User: An aspartate heading three consecutive acidic residues sits on a strand of my target, a GNAT family acetyltransferase from Weissella soli. What suits a nanobody facing it?

Target: MELRSWQPANETIFIQLLSEESINTALQVTGNLHTLFTHYLATPSVAIRVDNTIVGGIFLDEDIDSQRLETTHVISYFLHPDWRHQGIMTVALLALLQTYHQTTITAEVDGNNAASIALLKRLAFTEVTQFTNIFGQTIRLFTKEIV

Starting nanobody: QVQLVESGGGLVQAGDSLRLSCAASGRTSSRKYSGWFRQALGKEREFVAVIQGNGIRMYYTDSVKGRFTISRDNAKNTVYLQMNSLKPEDTAVYYCAREISTRGSGVKSTEAVAYWGQGTQVTVSS

Predicted starting complex, target first:
């Protein structure tokens, strides 16, 4: 398993993955997939590759506190259904988190996504709050302080 | 600190189109939302359309679905509202809203907005 930066040549597989119903629904994608690819192509976000096949990804976004001028790194992650429950995302996230220092990493998880919540807890994320988003979904907010 | 430059608006006939734009200077979050609220005479400011900075999600109030399209140009840090098939009921002052937080309040709340534009009048006559 390898983490690789998204490349322009990866757009077709990116769109295929984000069009998969379980991934599309979990990320609540309502935007244009080419626009999403163009955005994440320009970030340190990564593809997850197993045996030369891209099977998922980890998105990195920024959330800036307008009052404190602090930046929080927000992760979203997805894996093709056929590759789930094999520990791949655990290893991928551990590898990504080791590249960070002196920062806070945040994840927003649908309250009904027990697998994702269990994963974040295994990675020592702490739940700090929950809220209802504009879809009416309960979102649980997890953070991890990286020293 | 974020500064906004709004453009667009005006007086048009029912069925016409207008395009609003809102450019932001300074650093903005890819997780927060940007978009427009509007305020008709004698009414409270209401949600119209928003797009997330990363482009994953966008939302429209029901009365504009299918007629309005929100989009984003990341290189220019600019959001656009394309308003087609305008109706007299769309007459309002349209306010650009930037850096809208969803934590604890949702994108529909005016209290979640960190930066407001000066407002742009849109008037649609019969």
């Amino acid at each position: 398993m390898e983490l690789r930066s998204w490349q322009p040549a990866n757009e077709t597989i990116f769109i295929q993955l984000l069009s998969e119903e379980s991934i599309n629904t979990a990320l609540q994608v309502t935007g244009n997939l080419h626009t999403l690819f163009t955005h994440y192509l320009a970030t340190p976000s990564v593809a997850i590759r197993v045996d030369n096949t891209i099977v998922g990804g980890i998105f990195l976004d920024e959330d800036i506190d307008s009052q404190r001028l602090e930046t929080t790194h927000v992760i979203s992650y997805f894996l093709h259904p056929d590759w789930r429950h094999q520990g791949i995302m655990t290893v991928a996230l551990l590898a990504l988190l080791q590249t960070y220092h002196q920062t806070t990493i945040t994840a927003e998880v649908d309250g009904n996504n027990a697998a994702s919540i269990a994963l974040l807890k295994r990675l020592a994320f702490t739940e700090v709050t929950q809220f209802t988003n504009i879809f009416g979904q309960t979102i649980r907010l997890f953070t991890k302080e990286i020293v | 600190q974020v500064q906004l430059v709004e453009s667009g608006g005006g007086l048009v006939q029912a069925g016409d189109s207008l395009r609003l734009s809102c450019a932001a200077s300074g650093r903005t979050s890819s997780r927060k939302y940007s978009g427009w609220f509007r305020q008709a005479l004698g009414k409270e400011r209401e949600f119209v359309a928003v797009i997330q900075g990363n482009g994953i999600r966008m939302y429209y109030t029901d009365s504009v679905k299918g007629r309005f399209t929100i989009s984003r140009d990341n290189a220019k840090n600019t959001v656009y509202l394309q308003m087609n098939s305008l109706k007299p009921e769309d007459t309002a002052v349209y306010y650009c809203a930037r850096e809208i937080s969803t934590r604890g309040s949702g994108v529909k709340s005016t209290e979640a907005v960190a930066y407001w534009g000066q407002g742009t009048q849109v008037t649609v006559s019969s």

Expert: That strand carries target D61, E62 and D63, in a site that also includes helical H39 and Y40 and loops around T30 and F135. Numbering is sequential along each chain, without an antibody scheme. All structures and binding changes here are computational predictions, not observations. The starting nanobody is our initial reference.

User: Is G53F likely to reinforce the interaction?

Expert: No, it likely undermines it. Binder G53, in CDR2, only grazes target H39. Phenylalanine finds no stable partner, and binder K32 loses its salt bridge to target D63. The ring may disturb the neighboring loops.

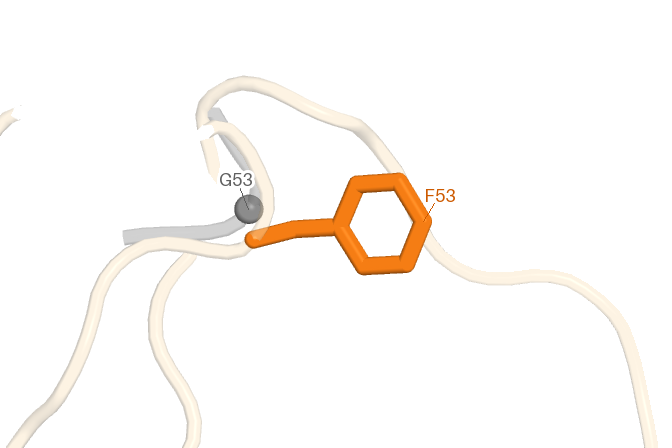
G53F, with the old side chain gray and the new one orange; target residues, blue in close-ups, are too distant to appear. The close-ups each come from a single predicted structure, whose polar contacts are dashed; some don't hold up in repeat predictions, and the text doesn't count them.

User: Explain what S30T does to binding.

Expert: It leaves predicted binding essentially unchanged. In CDR1, threonine keeps serine's hydrogen bonds to target D61 and the E62 backbone, as suits another small hydroxyl residue. Added packing against target H39 brings no clear benefit, so S30 stays.

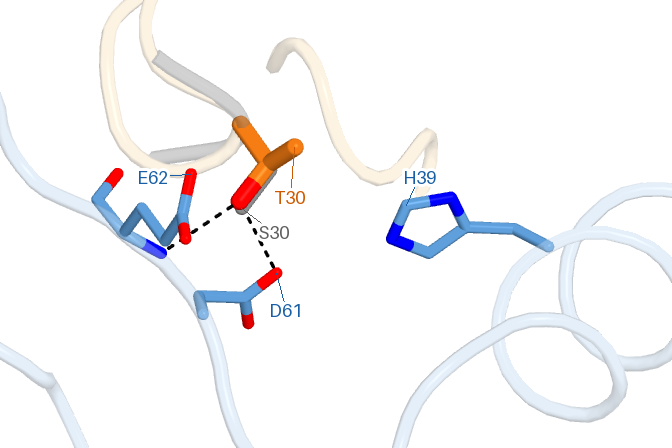
S30T with target H39, D61 and E62.

User: After R57T, does binding go down?

Expert: No, it is predicted to go up. In CDR2, arginine hydrogen-bonds to the target L27 backbone and rests against Q28. Threonine bonds to the Q28 backbone and packs against F135, while binder K108 gains contact with target I134. A short side chain may fit better between these loops. This mutant becomes the reference.

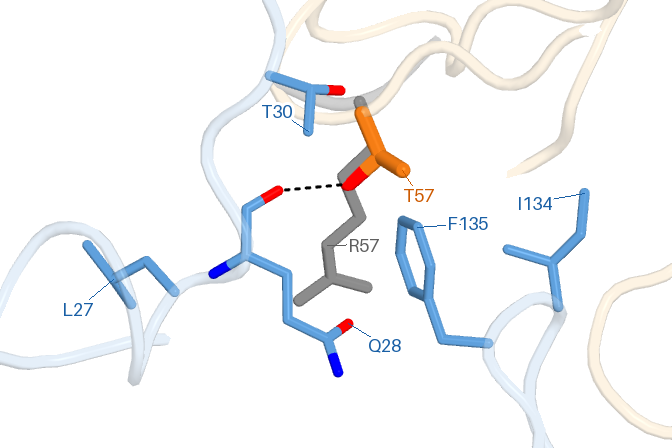
R57T with target L27, Q28 and F135.

User: Can I order R103K without worrying about losing binding?

Expert: Predicted binding holds steady. In CDR3, arginine forms salt bridges with target D63 and E108 and packs against F131 and L141. Lysine keeps only D63 and F131, while binder S29 gains hydrogen bonds to target E62 and D63, which may compensate. The reference keeps R103.

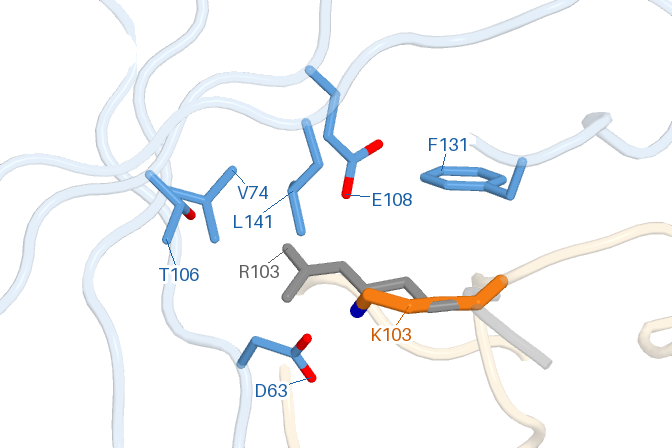
R103K with target D63, E108, F131 and L141.

User: Is K32G an improvement or a regression over the reference?

Expert: A predicted regression. This CDR1 lysine pairs with target D63 and hydrogen-bonds to the I64 backbone. Glycine does neither, and the binder also loses bonds from S29 to target I64 and from R31 to target D61. The lysine probably helps position its whole loop.

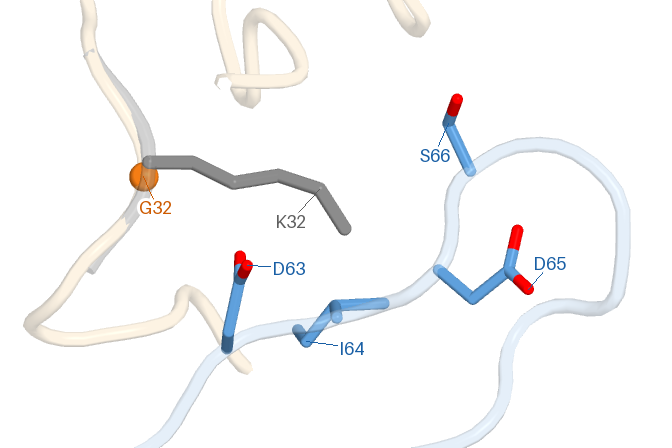
K32G with target D63 and I64.

User: Does S30V weaken or strengthen the association?

Expert: It weakens it in the model. Valine packs against target H39, D61 and D63, but serine's hydrogen bonds to D61 and E62 disappear. Binder R27 and R31 also lose links to target E62, despite new contacts elsewhere. Since similarly shaped threonine is tolerated, the hydroxyl appears to matter.

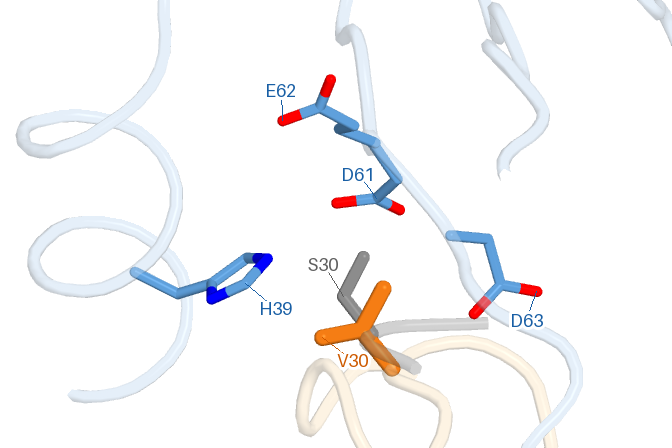
S30V with target H39, D61, E62 and D63.

User: Is T28V likely to reinforce the interaction?

Expert: No, it likely leaves it as is. Either residue at this CDR1 position merely brushes target I64, so the hydroxyl has little evident role. T28 stays.

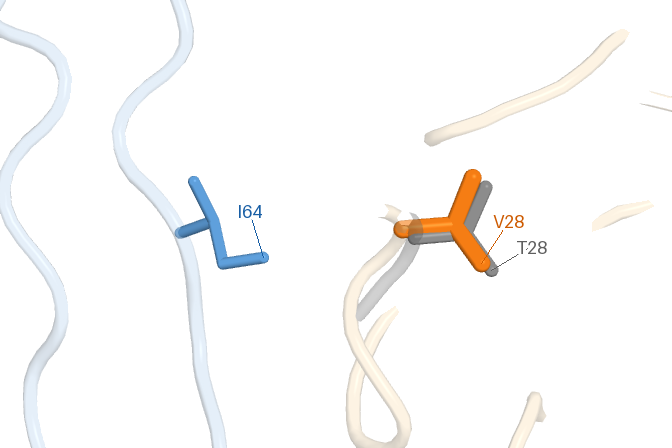
T28V with target I64.

User: What does A114S do to binding?

Expert: Predicted binding barely moves. This CDR3 alanine has only marginal contact with target S66, and serine makes no lasting contact. The position seems peripheral, and A114 stays.

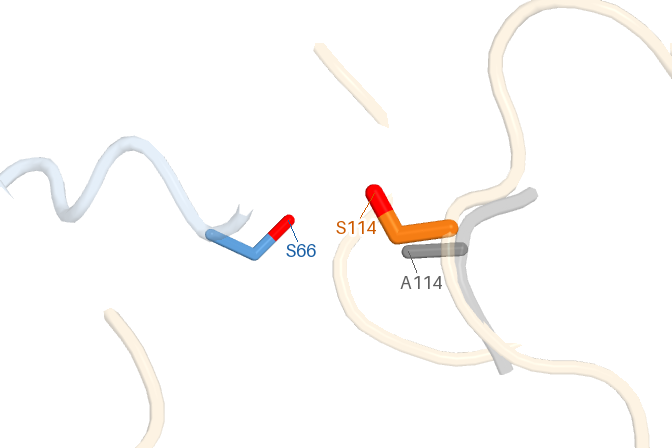
A114S with target S66.

User: Does binding drop after I56R?

Expert: No, the prediction has it rising. In CDR2, isoleucine packs against target V29, L36 and Y40. Arginine preserves the backbone bonds to target T30 and G31, packs along L27, V29 and L36, hydrogen-bonds to Y40 and S76, and forms a salt bridge with D61, which binder R31 gives up. Its hydrocarbon stem and charged tip seem to suit a greasy pocket with a polar end. This mutant is the new reference.

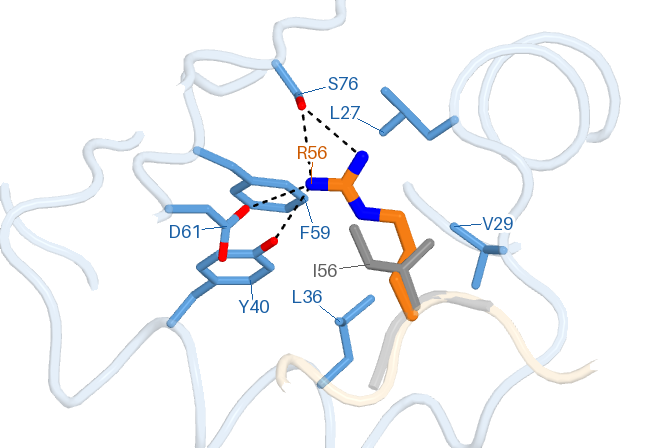
I56R with target L27, V29, L36, Y40, D61 and S76.

User: Can I order N54K without losing binding?

Expert: No, predicted binding drops sharply. This CDR2 asparagine hydrogen-bonds to target Y40 and D61, whereas lysine retains only packing against H39. Positive charge alone seems insufficient near D61; the short amide probably supplies the necessary geometry.

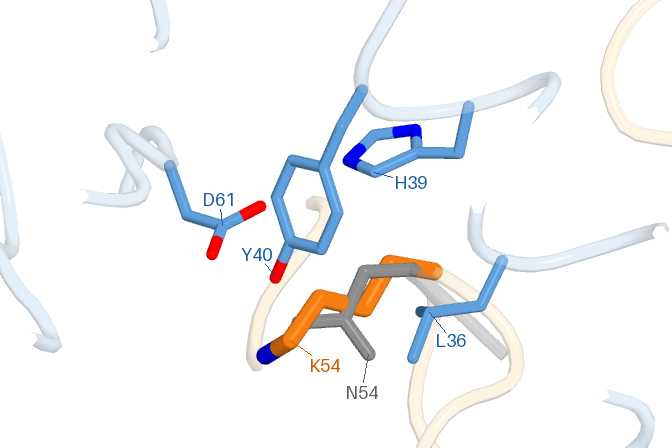
N54K with target H39, Y40 and D61.

User: Is R27E/R56H an improvement or a regression?

Expert: A large predicted regression. In CDR1, R27 pairs with target E62, packs against I64 and hydrogen-bonds to T71; glutamate only skims I64 and brings negative charge toward an acidic strand. Histidine at binder position 56 keeps the packing and backbone bonds but loses the polar links to target Y40, S76 and D61. Either substitution could contribute.

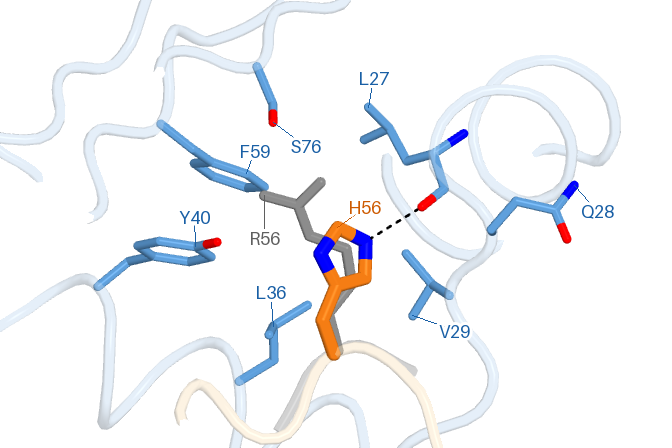
R56H, from R27E/R56H, with target L27, Y40 and S76.

User: Does R31I/M58T weaken or strengthen the association?

Expert: It is predicted to strengthen it. In CDR1, I31 gives up arginine's salt bridge to target E108 and packing on E62, but keeps the E62 backbone bond and packing against D61, D63 and V74. In CDR2, T58 trades methionine's packing on target G31 for another hydrogen bond to T30. Reduced crowding of positive charges or that added bond might help, but neither substitution is tested alone. Both enter the reference.

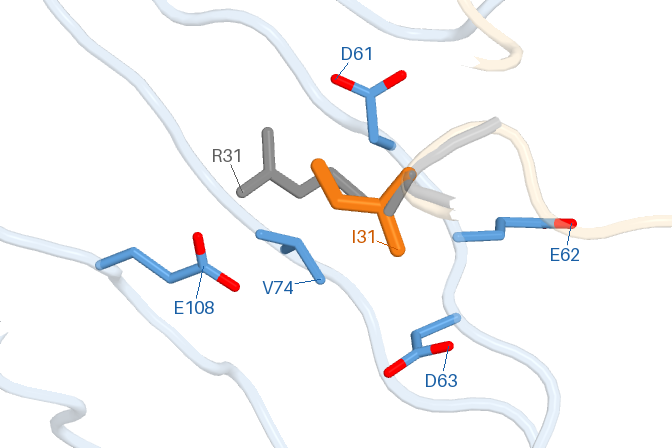
R31I, from R31I/M58T, with target D61, D63, V74 and E108.

User: On this reference, is K32G likely to reinforce the interaction?

Expert: No, it likely undermines it severely. The links to target D63 and I64 vanish again, and now the binder shifts. Its Y33 and V50 meet target F135, but its R56 loses the hydrogen bond to target Y40. This supports an anchoring role for the lysine.

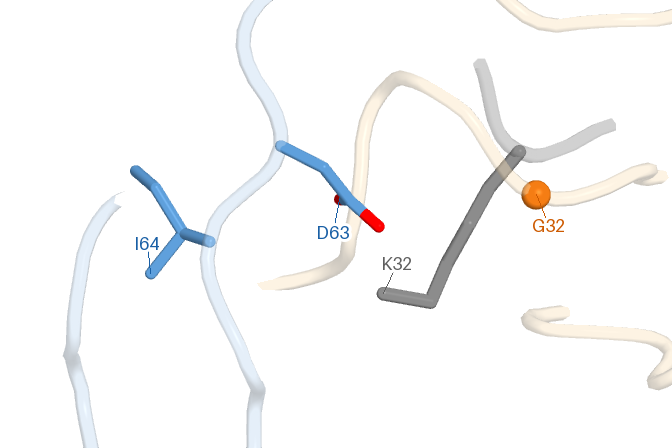
K32G with target D63 and I64.

User: Explain what K108T does to binding.

Expert: It leaves computed binding about the same. The CDR3 lysine leans on target I134, while threonine has no persistent contact. That packing appears dispensable, though the reference retains K108.

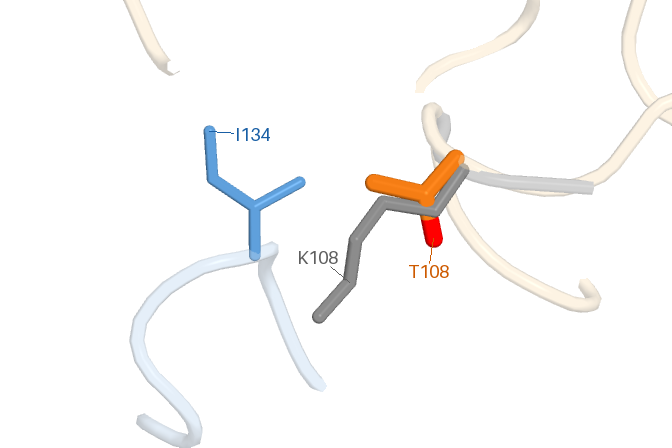
K108T with target I134.

User: After T28I/R103L, does binding go down?

Expert: Yes, steeply in the prediction. Binder I28 loses threonine's faint contact with target I64. L103 still packs against target F131 but loses L141 and the salt bridges to D63 and E108, and the binder changes position. Given the earlier tolerance of T28V and R103K, lost charge is the likelier cause, although the pair cannot establish that.

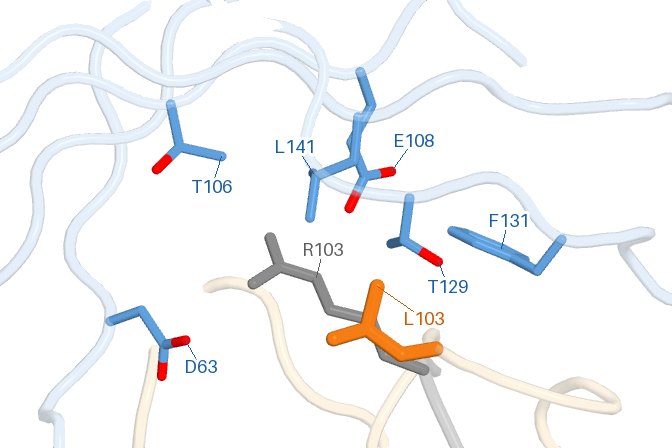
R103L, from T28I/R103L, with target D63, E108, F131 and L141.

User: Can I order T57N without worrying about binding?

Expert: No, binding likely drops. Asparagine keeps threonine's contacts with target Q28 and F135 and adds a hydrogen bond to T30. Binder K108 loses target I134, but K108T suggests that costs little, so the contacts leave this decline unexplained.

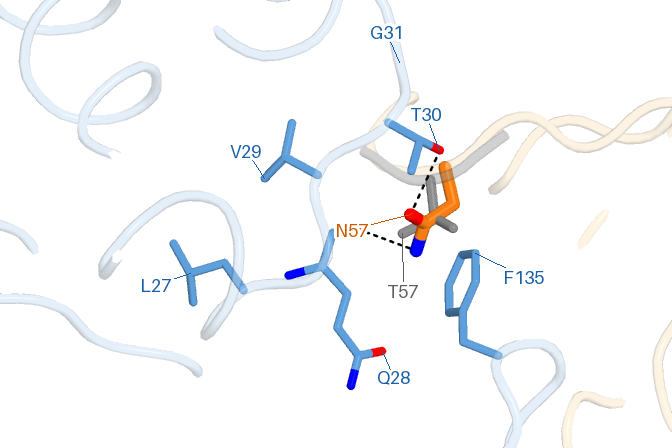
T57N with target Q28, T30 and F135.

User: Is N54H an improvement or a regression?

Expert: A regression in the model. Like lysine, histidine keeps contact with target H39 but loses asparagine's hydrogen bonds to Y40 and D61. Its ring presumably cannot place polar atoms where the amide does.

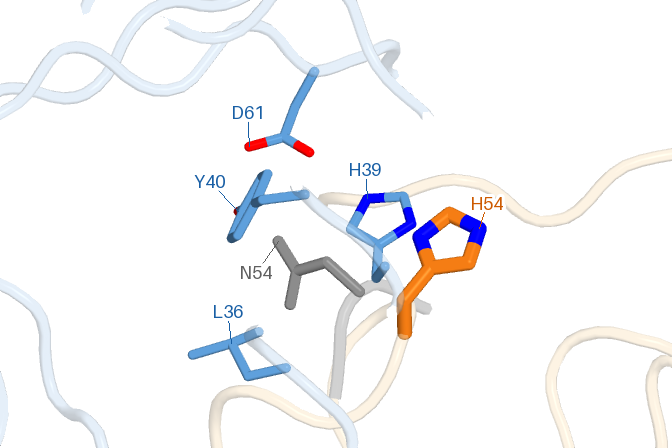
N54H with target H39, Y40 and D61.

User: Does R27E/N54P weaken or strengthen the association?

Expert: It greatly weakens the predicted association. Binder E27 loses arginine's contacts with target E62 and I64, while P54, lacking hydrogen-bond donors, scarcely reaches target D61. The binder moves, and its R103 loses target E108 and F131. Both substitutions remove polar contacts, and their effects cannot be separated.

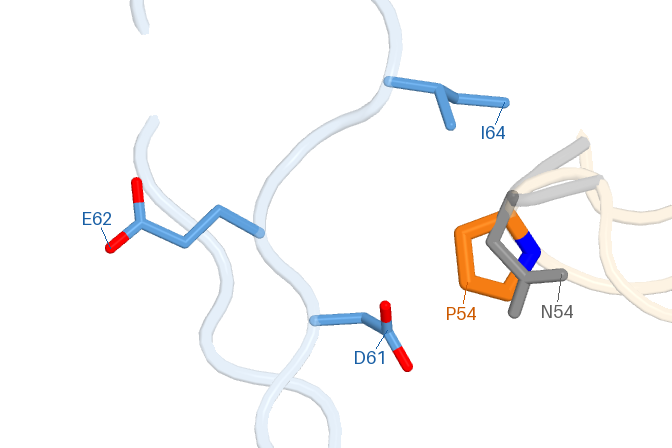
N54P, from R27E/N54P, with the old binder overlaid on the new pose near target D61, E62 and I64.

User: Which design comes out best, and what does this target want?

Expert: The best carries R31I/I56R/R57T/M58T. Its predicted binding is far better than the starting nanobody's, and its interface is modelled confidently.

Final nanobody: QVQLVESGGGLVQAGDSLRLSCAASGRTSSIKYSGWFRQALGKEREFVAVIQGNGRTTYYTDSVKGRFTISRDNAKNTVYLQMNSLKPEDTAVYYCAREISTRGSGVKSTEAVAYWGQGTQVTVSS

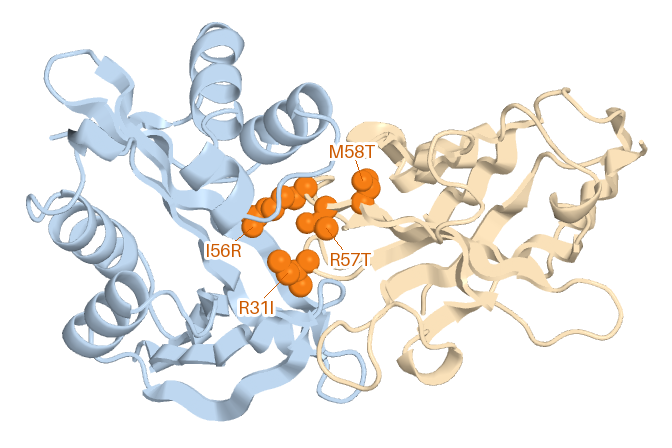
The whole final complex, with the target pale blue, the binder pale orange and the changed side chains as orange spheres.

The predictions favor precisely placed partners for the target's acidic strand. On the binder, that means a small hydroxyl at 30 and asparagine at 54 facing target D61, plus lysine at 32 and arginine or lysine at 103 facing target D63. Binder R27 pairs with target E62 and seems worth keeping, though it is never changed alone.

They also favor arginine at binder position 56, running past the target's hydrophobic residues to D61, and threonine at 57 between target Q28 and F135. Binder I31 and T58 are supported as a pair, while positions 28, 108 and 114 tolerate the single substitutions tried.

The models argue against a bulky ring at binder position 53, replacing N54, and removing the hydroxyl at 30 or the lysine at 32. With less certainty, they also disfavor an acid at 27, histidine at 56 and an uncharged side chain at 103.